Q: The target is a bacterial single-stranded DNA-binding protein.

Target sequence: MNKVILMGRLTKKPEVKYTQQNVAVARYTLAVARRFQQKGQSEVDFINCITFGKSAEFAQKYLNKGKQIAIVGKIQVRSWENENSQKQWSTEVIVEEQYFADSKVNETEGNSFNTVEQSDDDLPF

Starting binder sequence: SEELSEEEFRRLMRLLLKIAIRVIRRNPGPDEILVAATAPTPEEVIAFLRSLAEALELPSYKIEVKPGGIYVLEAKYKGQPFRLKFLASR

Predicted starting complex, target first:
């Protein structure tokens, strides 16, 4: 089983839709930027994320463009055929857990949804 | 700009480490874990992987540096093999 842990910033406010069963579906993109970029020379990975239900409602309420988050999920590759019968595919992360990583957003609210091991200030970071 | 200060980056890496520890503890025996974050230096990635190994009290582990900024930790947690790939985007 694969797990993915990503940390980045939202490029836009999440797009939220509801299924016929009234289940929220949120889609957003995380920008994972290089740390010490040269002026005018940056590389950014854009990772498409999708989440459902309670996590989608969380994204709708609390996530906006530029928010720094960490997520836990798994990679899903989906495929379809376009109008020319050519196979298309995309890679998405199905988000299972979301964590605030922005200092202005109280980490206490992020921790209320997801519990991690006790914080340790002695970590080398 | 989205530039991070040193202190802010260290806080983010600590959060990432806590999350990785939780994922491994909750799911003994994941086949592979993929980690990507705002581009850390090679030294920061190695420190992350060593800190993870210490926190999980791994009896033995191996760190491999692969082309393309990929760092691989191979170990067993509670007898279950796992592999963690850290993508540093280099």
């Amino acid at each position: 089983m694969n797990k993915v842990i990503l940390m980045g910033r939202l490029t836009k406010k999440p797009e939220v839709k509801y299924t016929q069963q009234n289940v929220a579906v949120a889609r957003y993109t995380l920008a994972v930027a290089r740390r010490f970029q040269q002026k005018g020379q940056s590389e950014v990975d854009f990772i498409n994320c999708i989440t459902f239900g309670k996590s989608a409602e969380f994204a709708q309420k609390y996530l906006n463009k530029g928010k720094q988050i960490a997520i836990v999920g798994k990679i899903q590759v989906r495929s379809w055929e376009n109008e020319n019968s050519q196979k298309q595919w995309s890679t998405e992360v199905i988000v299972e857990e979301q964590y605030f990583a922005d200092s202005k957003v109280n980490e206490t609210e992020g921790n209320s949804f997801n519990t991690v091991e006790q914080s340790d200030d002695d970590l080398p970071f | 700009s989205e530039e991070l200060s040193e202190e802010e980056f260290r806080r983010l890496m600590r959060l990432l480490l806590k999350i990785a520890i939780r994922v491994i503890r909750r799911n003994p025996g994941p086949d592979e874990i993929l980690v990507a974050a705002t581009a850390p230096t090679p030294e920061e990635v190695i420190a992350f992987l060593r800190s993870l190994a210490e926190a999980l009290e791994l009896p033995s582990y191996k760190i491999e540096v692969k082309p393309g900024g990929i760092y691989v930790l191979e170990a067993k947690y509670k007898g279950q093999p796992f592999r963690l790939k850290f993508l540093a985007s280099r």

A: All structures and outcomes here come from computation, not from measured binding.

Q: How does mutating binder Leu34 to Phe and Ala39 to Asn change affinity?

A: It probably lowers it. In the first strand, Phe34 keeps its backbone hydrogen bonds to target Lys3 and Ile5 and adds packing on Asn2 and Val4. In the following loop, Asn39 loses alanine's backbone bond to target Ala33 and its contact with Arg34, which may outweigh that gain. The starting design remains the template.

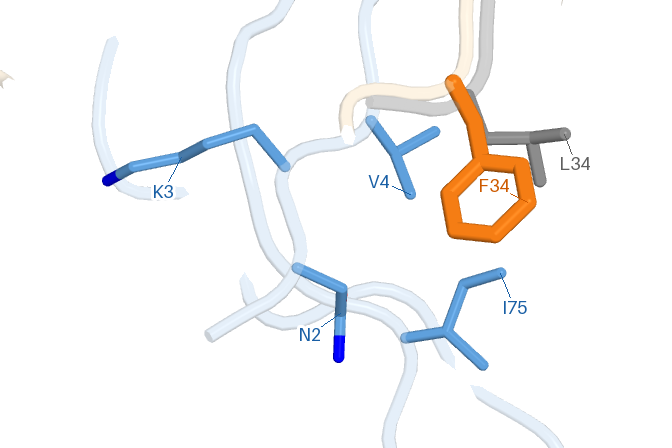
Leu34 to Phe beside target Asn2, Lys3 and Val4, with the old side chain gray, the new one orange and target residues blue. Here and below, any dashes link polar atoms that lie close in one sampled model; the text goes by what most predictions agree on, which may be fewer bonds.

Q: Is binding worse with Leu34 to Ile and Phe48 to Met?

A: Yes, it is predicted to be far worse. Ile34 preserves the strand pairing, but Met48, in the second helix, loses phenylalanine's contact with Phe125 at the tip of the target's tail. The binder shifts, and its Arg14 and Lys18 leave target Leu123. The aromatic ring may help hold that tail.

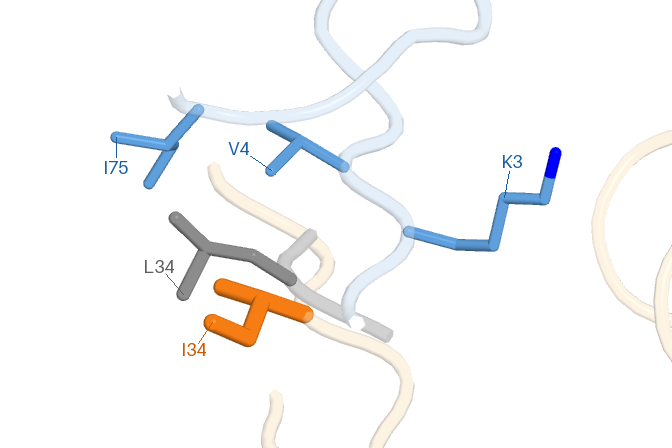
Leu34 to Ile near target Lys3, Val4 and Ile75.

Q: Where do Arg14 to Phe and Ala36 to Ser land against the template?

A: Below it in predicted affinity. Ser36 keeps the strand's backbone bonds to target Ile5 and Met7. In the first helix, Arg14 packs on target Leu123 and Phe125 and hydrogen-bonds to the latter's backbone, whereas Phe14 makes no lasting contact. The second helix also releases the tail, a plausible source of the loss.

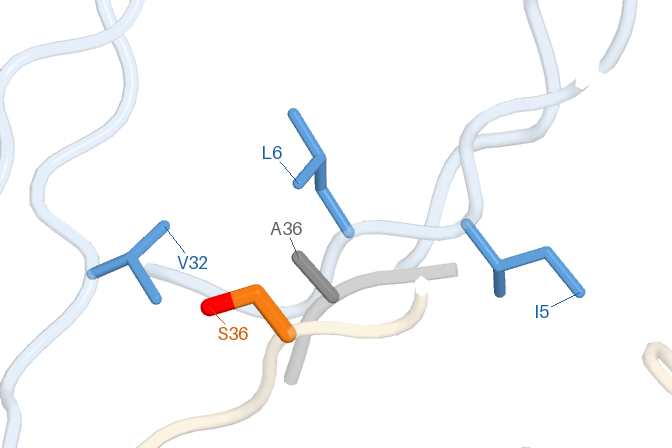
Ala36 to Ser near target Ile5, Leu6 and Val32.

Q: What do Glu2 to His and Asp31 to Tyr do to affinity?

A: They probably lower it sharply. His2, in the opening loop, gains a hydrogen bond to target Arg9. But Tyr31, just before the first strand, gives up aspartate's hydrogen bonds to the backbone of target Met1, which may fray that end of the pairing.

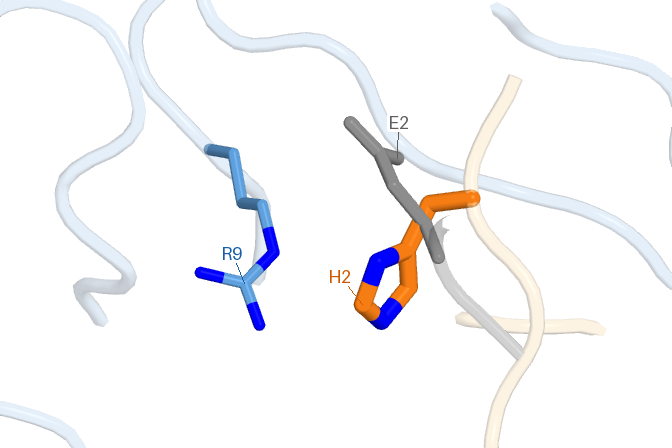
Glu2 to His beside target Arg9.

Q: Does the variant with Leu15 to Met and Arg26 to Lys bind worse?

A: Yes, according to the predictions. Both sit in the first helix. Met15 extends leucine's packing on target Ala101 to Tyr99 and Phe100, but Lys26, positive yet shorter, loses arginine's salt bridge to target Glu97. Binder residues 12, 14 and 33 also shed contacts, so the cost may be shared.

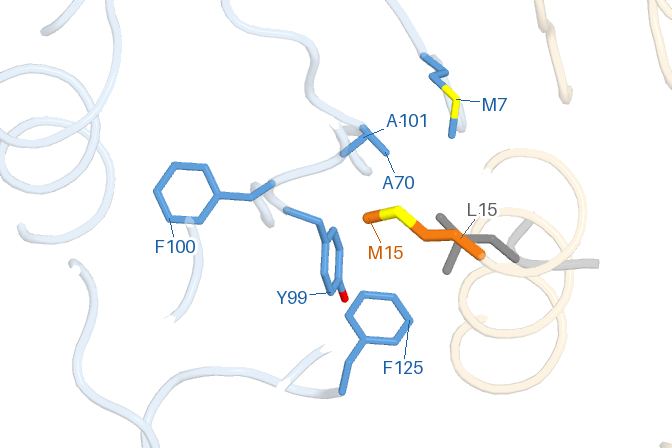
Leu15 to Met near target Tyr99, Phe100 and Ala101.

Q: Where do Leu4 to Ile and Val23 to Pro place the design?

A: Far below the template, with no reliable binding pose predicted. Leu4, in the opening loop, only grazes target Arg9, while Val23 rests on target Lys3, Ile5 and Val72. Proline lacks the backbone hydrogen a helix needs, so it may distort the first helix there.

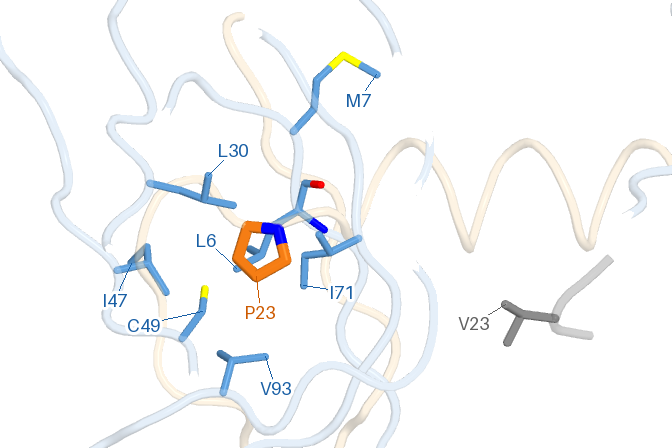
Val23 to Pro, overlaid on the template's pose, with target Leu6, Met7 and Ile71.

Q: How do Arg22 to Glu and Leu34 to Phe affect binding?

A: They probably leave it unchanged, so the template stays. In the first helix, Glu22 loses arginine's hydrogen bond to target Tyr99 and its contact with Thr115, while Phe34 keeps the strand paired. That tolerance points to Asn39 as the likelier problem in the first trial.

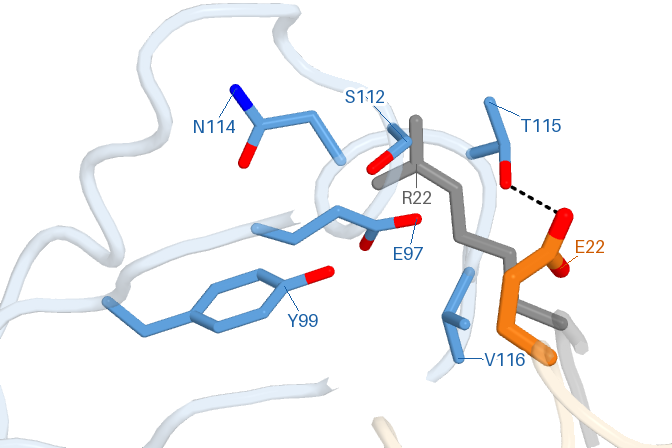
Arg22 to Glu near target Glu97, Tyr99, Thr115 and Val116.

Q: Is binding worse with Glu6 to Gln and Leu34 to Trp?

A: No, predicted binding is comparable, and neither is kept. Position 6, in the first helix, has no lasting target contact either way. Trp34 retains the backbone bonds and adds packing on target Val4, suggesting room for a large ring but little reward.

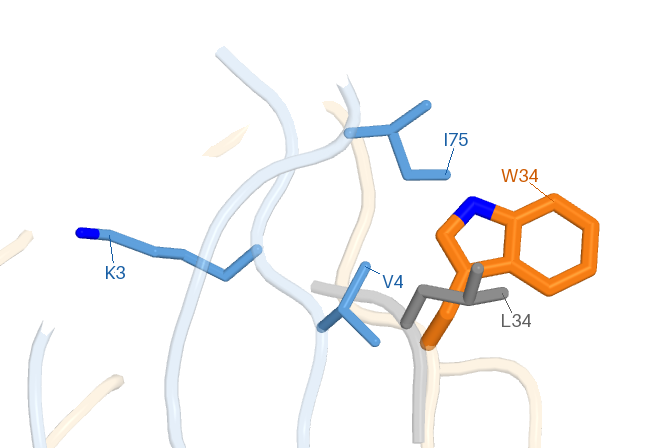
Leu34 to Trp near target Lys3, Val4 and Ile75.

Q: Where does the variant with Arg22 to Val and Ala36 to Tyr land?

A: Far below the template, as the prediction finds no convincing bound arrangement. Arg22's bond to target Tyr99 already looks dispensable, so a rigid ring at 36 may be crowding the pairing with target Ile5 and Met7. Valine's poor fit to helices could also contribute.

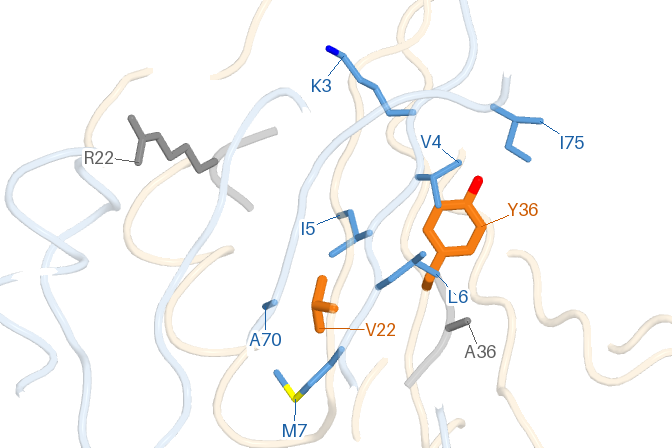
Arg22 to Val and Ala36 to Tyr, overlaid on the template's pose, with target Ile5, Leu6 and Met7.

Q: How do Pro30 to Val and Ala36 to Gln change affinity?

A: They probably raise it, and this becomes the template. In the loop before the strand, proline only brushes target Met1, whereas Val30 packs on Met1 and Lys3. Flexible, polar Gln36 keeps its backbone bonds and reaches target Asp45 with a hydrogen bond. Securing both strand ends may offset what the shifted binder loses: Arg14's packing on the target's tail and Arg26's salt bridge.

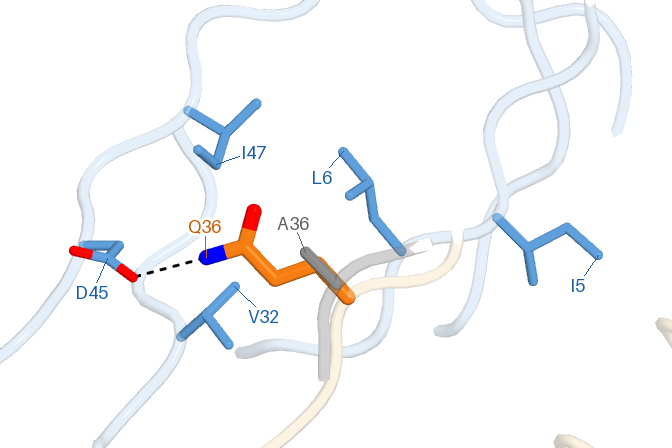
Ala36 to Gln near target Ile5, Val32 and Asp45.

Q: Do Leu4 to Tyr and Glu32 to Leu make binding worse?

A: No, it is expected to be similar, so the template stands. Tyr4 gains packing and a hydrogen bond with target Gln68. In the strand, Leu32 loses glutamate's contact with target Asn2 but keeps the backbone bond to Lys3. The pose moves and binder Arg14 regains the tail, without net benefit.

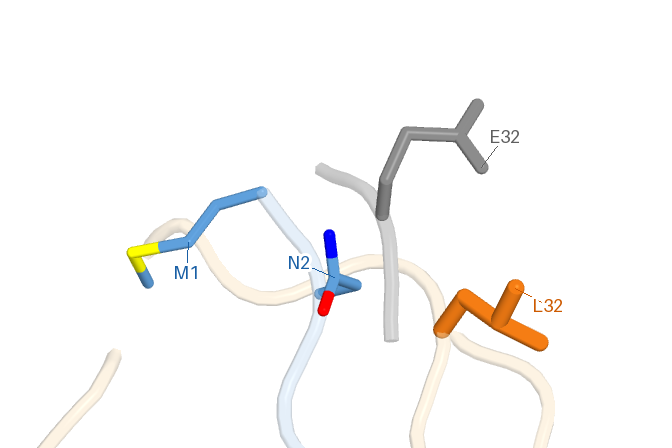
Glu32 to Leu beside target Met1 and Asn2.

Q: Where do Ile19 to Glu and Ile33 to Met leave the design?

A: Far below the template, without a dependable predicted pose. Ile19 in the first helix and Ile33 in the strand both press on target Ile5, and Ile19 also meets Tyr99. Burying a charge in this hydrophobic patch is probably costly, though Met33 may share the blame.

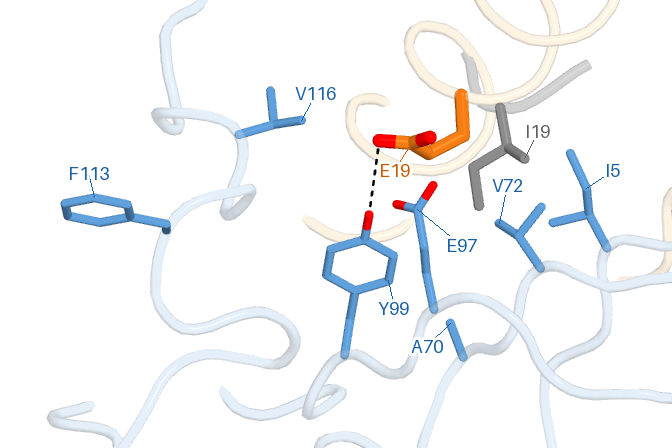
Ile19 to Glu near target Ile5, Val72 and Tyr99.

Q: What do Leu15 to Phe and Arg22 to Lys do to affinity?

A: They probably leave it about the same, and both are dropped. Phe15 trades target Ala101 for the aromatic Tyr99 and Phe113. In this template Arg22 forms a salt bridge with target Glu97 and a hydrogen bond with Tyr99, and lysine's positive tip preserves both.

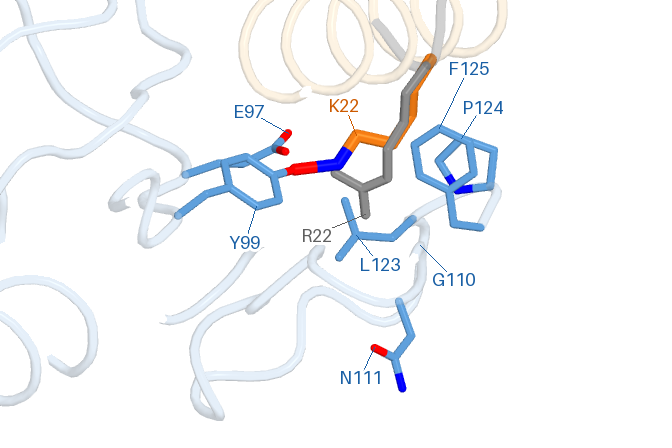
Arg22 to Lys near target Glu97 and Tyr99.

Q: Is the variant with Leu4 to Phe and Arg11 to Asn a worse binder?

A: No, the two are predicted to be comparable, and the template stays. Phe4 reaches target Gln68, while the shorter Asn11, in the first helix, leaves target Lys104 and only skims Val105. These contacts seem either minor or offsetting.

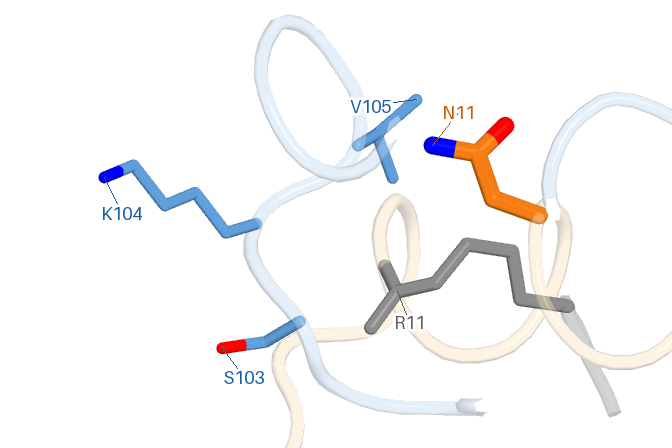
Arg11 to Asn near target Ser103, Lys104 and Val105.

Q: Where do Leu12 to Arg and Arg22 to His land?

A: Above the template in predicted affinity, so both carry forward. In the first helix, Arg12 keeps leucine's packing on target Met7 and Gln68, but loses Ala101 and brings a like charge near Arg9. His22 replaces arginine's links to target Glu97 and Tyr99 with a hydrogen bond to Glu97. These local changes don't explain the gain, though the helix's renewed packing on target Leu123 and Phe125 might.

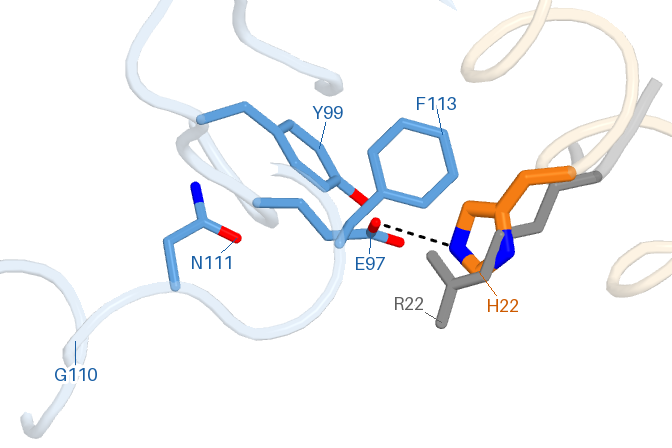
Arg22 to His near target Glu97 and Tyr99.

Q: How do Ala37 to Gly and Ala55 to Leu change affinity?

A: They probably raise it, giving a new template. Just past the strand, Gly37 makes only glancing contact around target Met7 and Val32, as alanine does, but its flexibility may allow binder Gln36's new hydrogen bond to the backbone of target Ala33. In the second helix, the longer Leu55 reaches target Gln118, which alanine misses. Either mutation could be responsible.

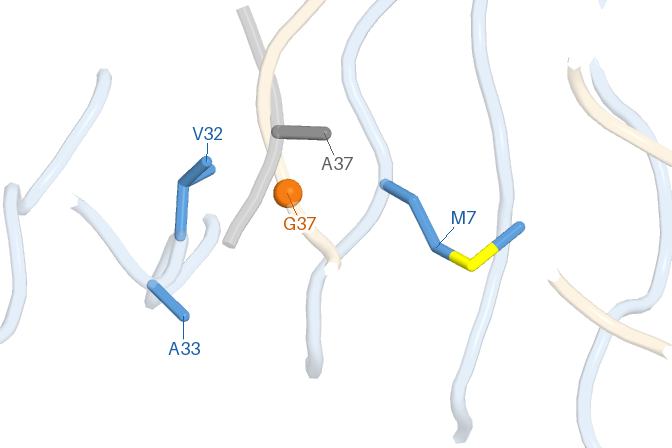
Ala37 to Gly near target Met7, Val32 and Ala33.

Q: Which design is best overall?

A: This last template, predicted to bind far better than the start, with a confidently modelled interface. It carries Arg12, His22, Val30, Gln36, Gly37 and Leu55.

Final sequence: SEELSEEEFRRRMRLLLKIAIHVIRRNPGVDEILVQGTAPTPEEVIAFLRSLAELLELPSYKIEVKPGGIYVLEAKYKGQPFRLKFLASR

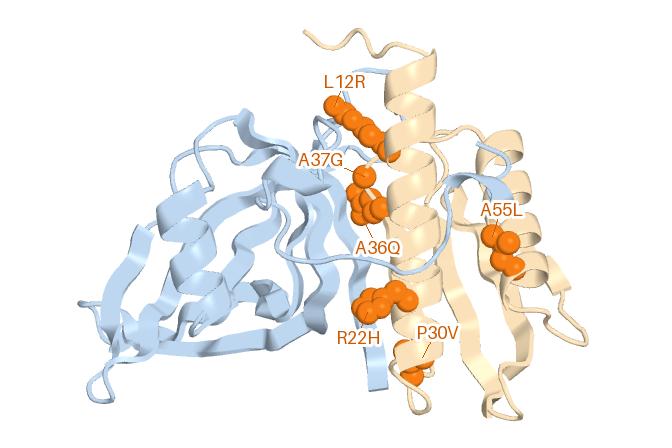
The final complex, with the target pale blue, the binder pale orange and side chains that differ from the start as orange spheres.

Q: What does this target want from a binder?

A: The predictions favor backbone pairing between binder residues 31 to 36 and the target's Met1 to Met7. Hydrophobic Ile19, Val23, Ile33 and Val35 cover target Ile5, with Val30 at one end of the strand and Gln36 reaching target Asp45 at the other. They also favor holding the target's tail with binder Arg14, aromatic Phe48 and Leu55. Binder position 22 suits a hydrogen-bond donor for target Glu97 but is forgiving, and 34 accepts large rings.

Because the mutations come in pairs, individual credit is uncertain. Still, the predictions argue against charge at 19, proline at 23, tyrosine at 31 or 36, asparagine at 39, and replacements at 14 or 48 that release the tail.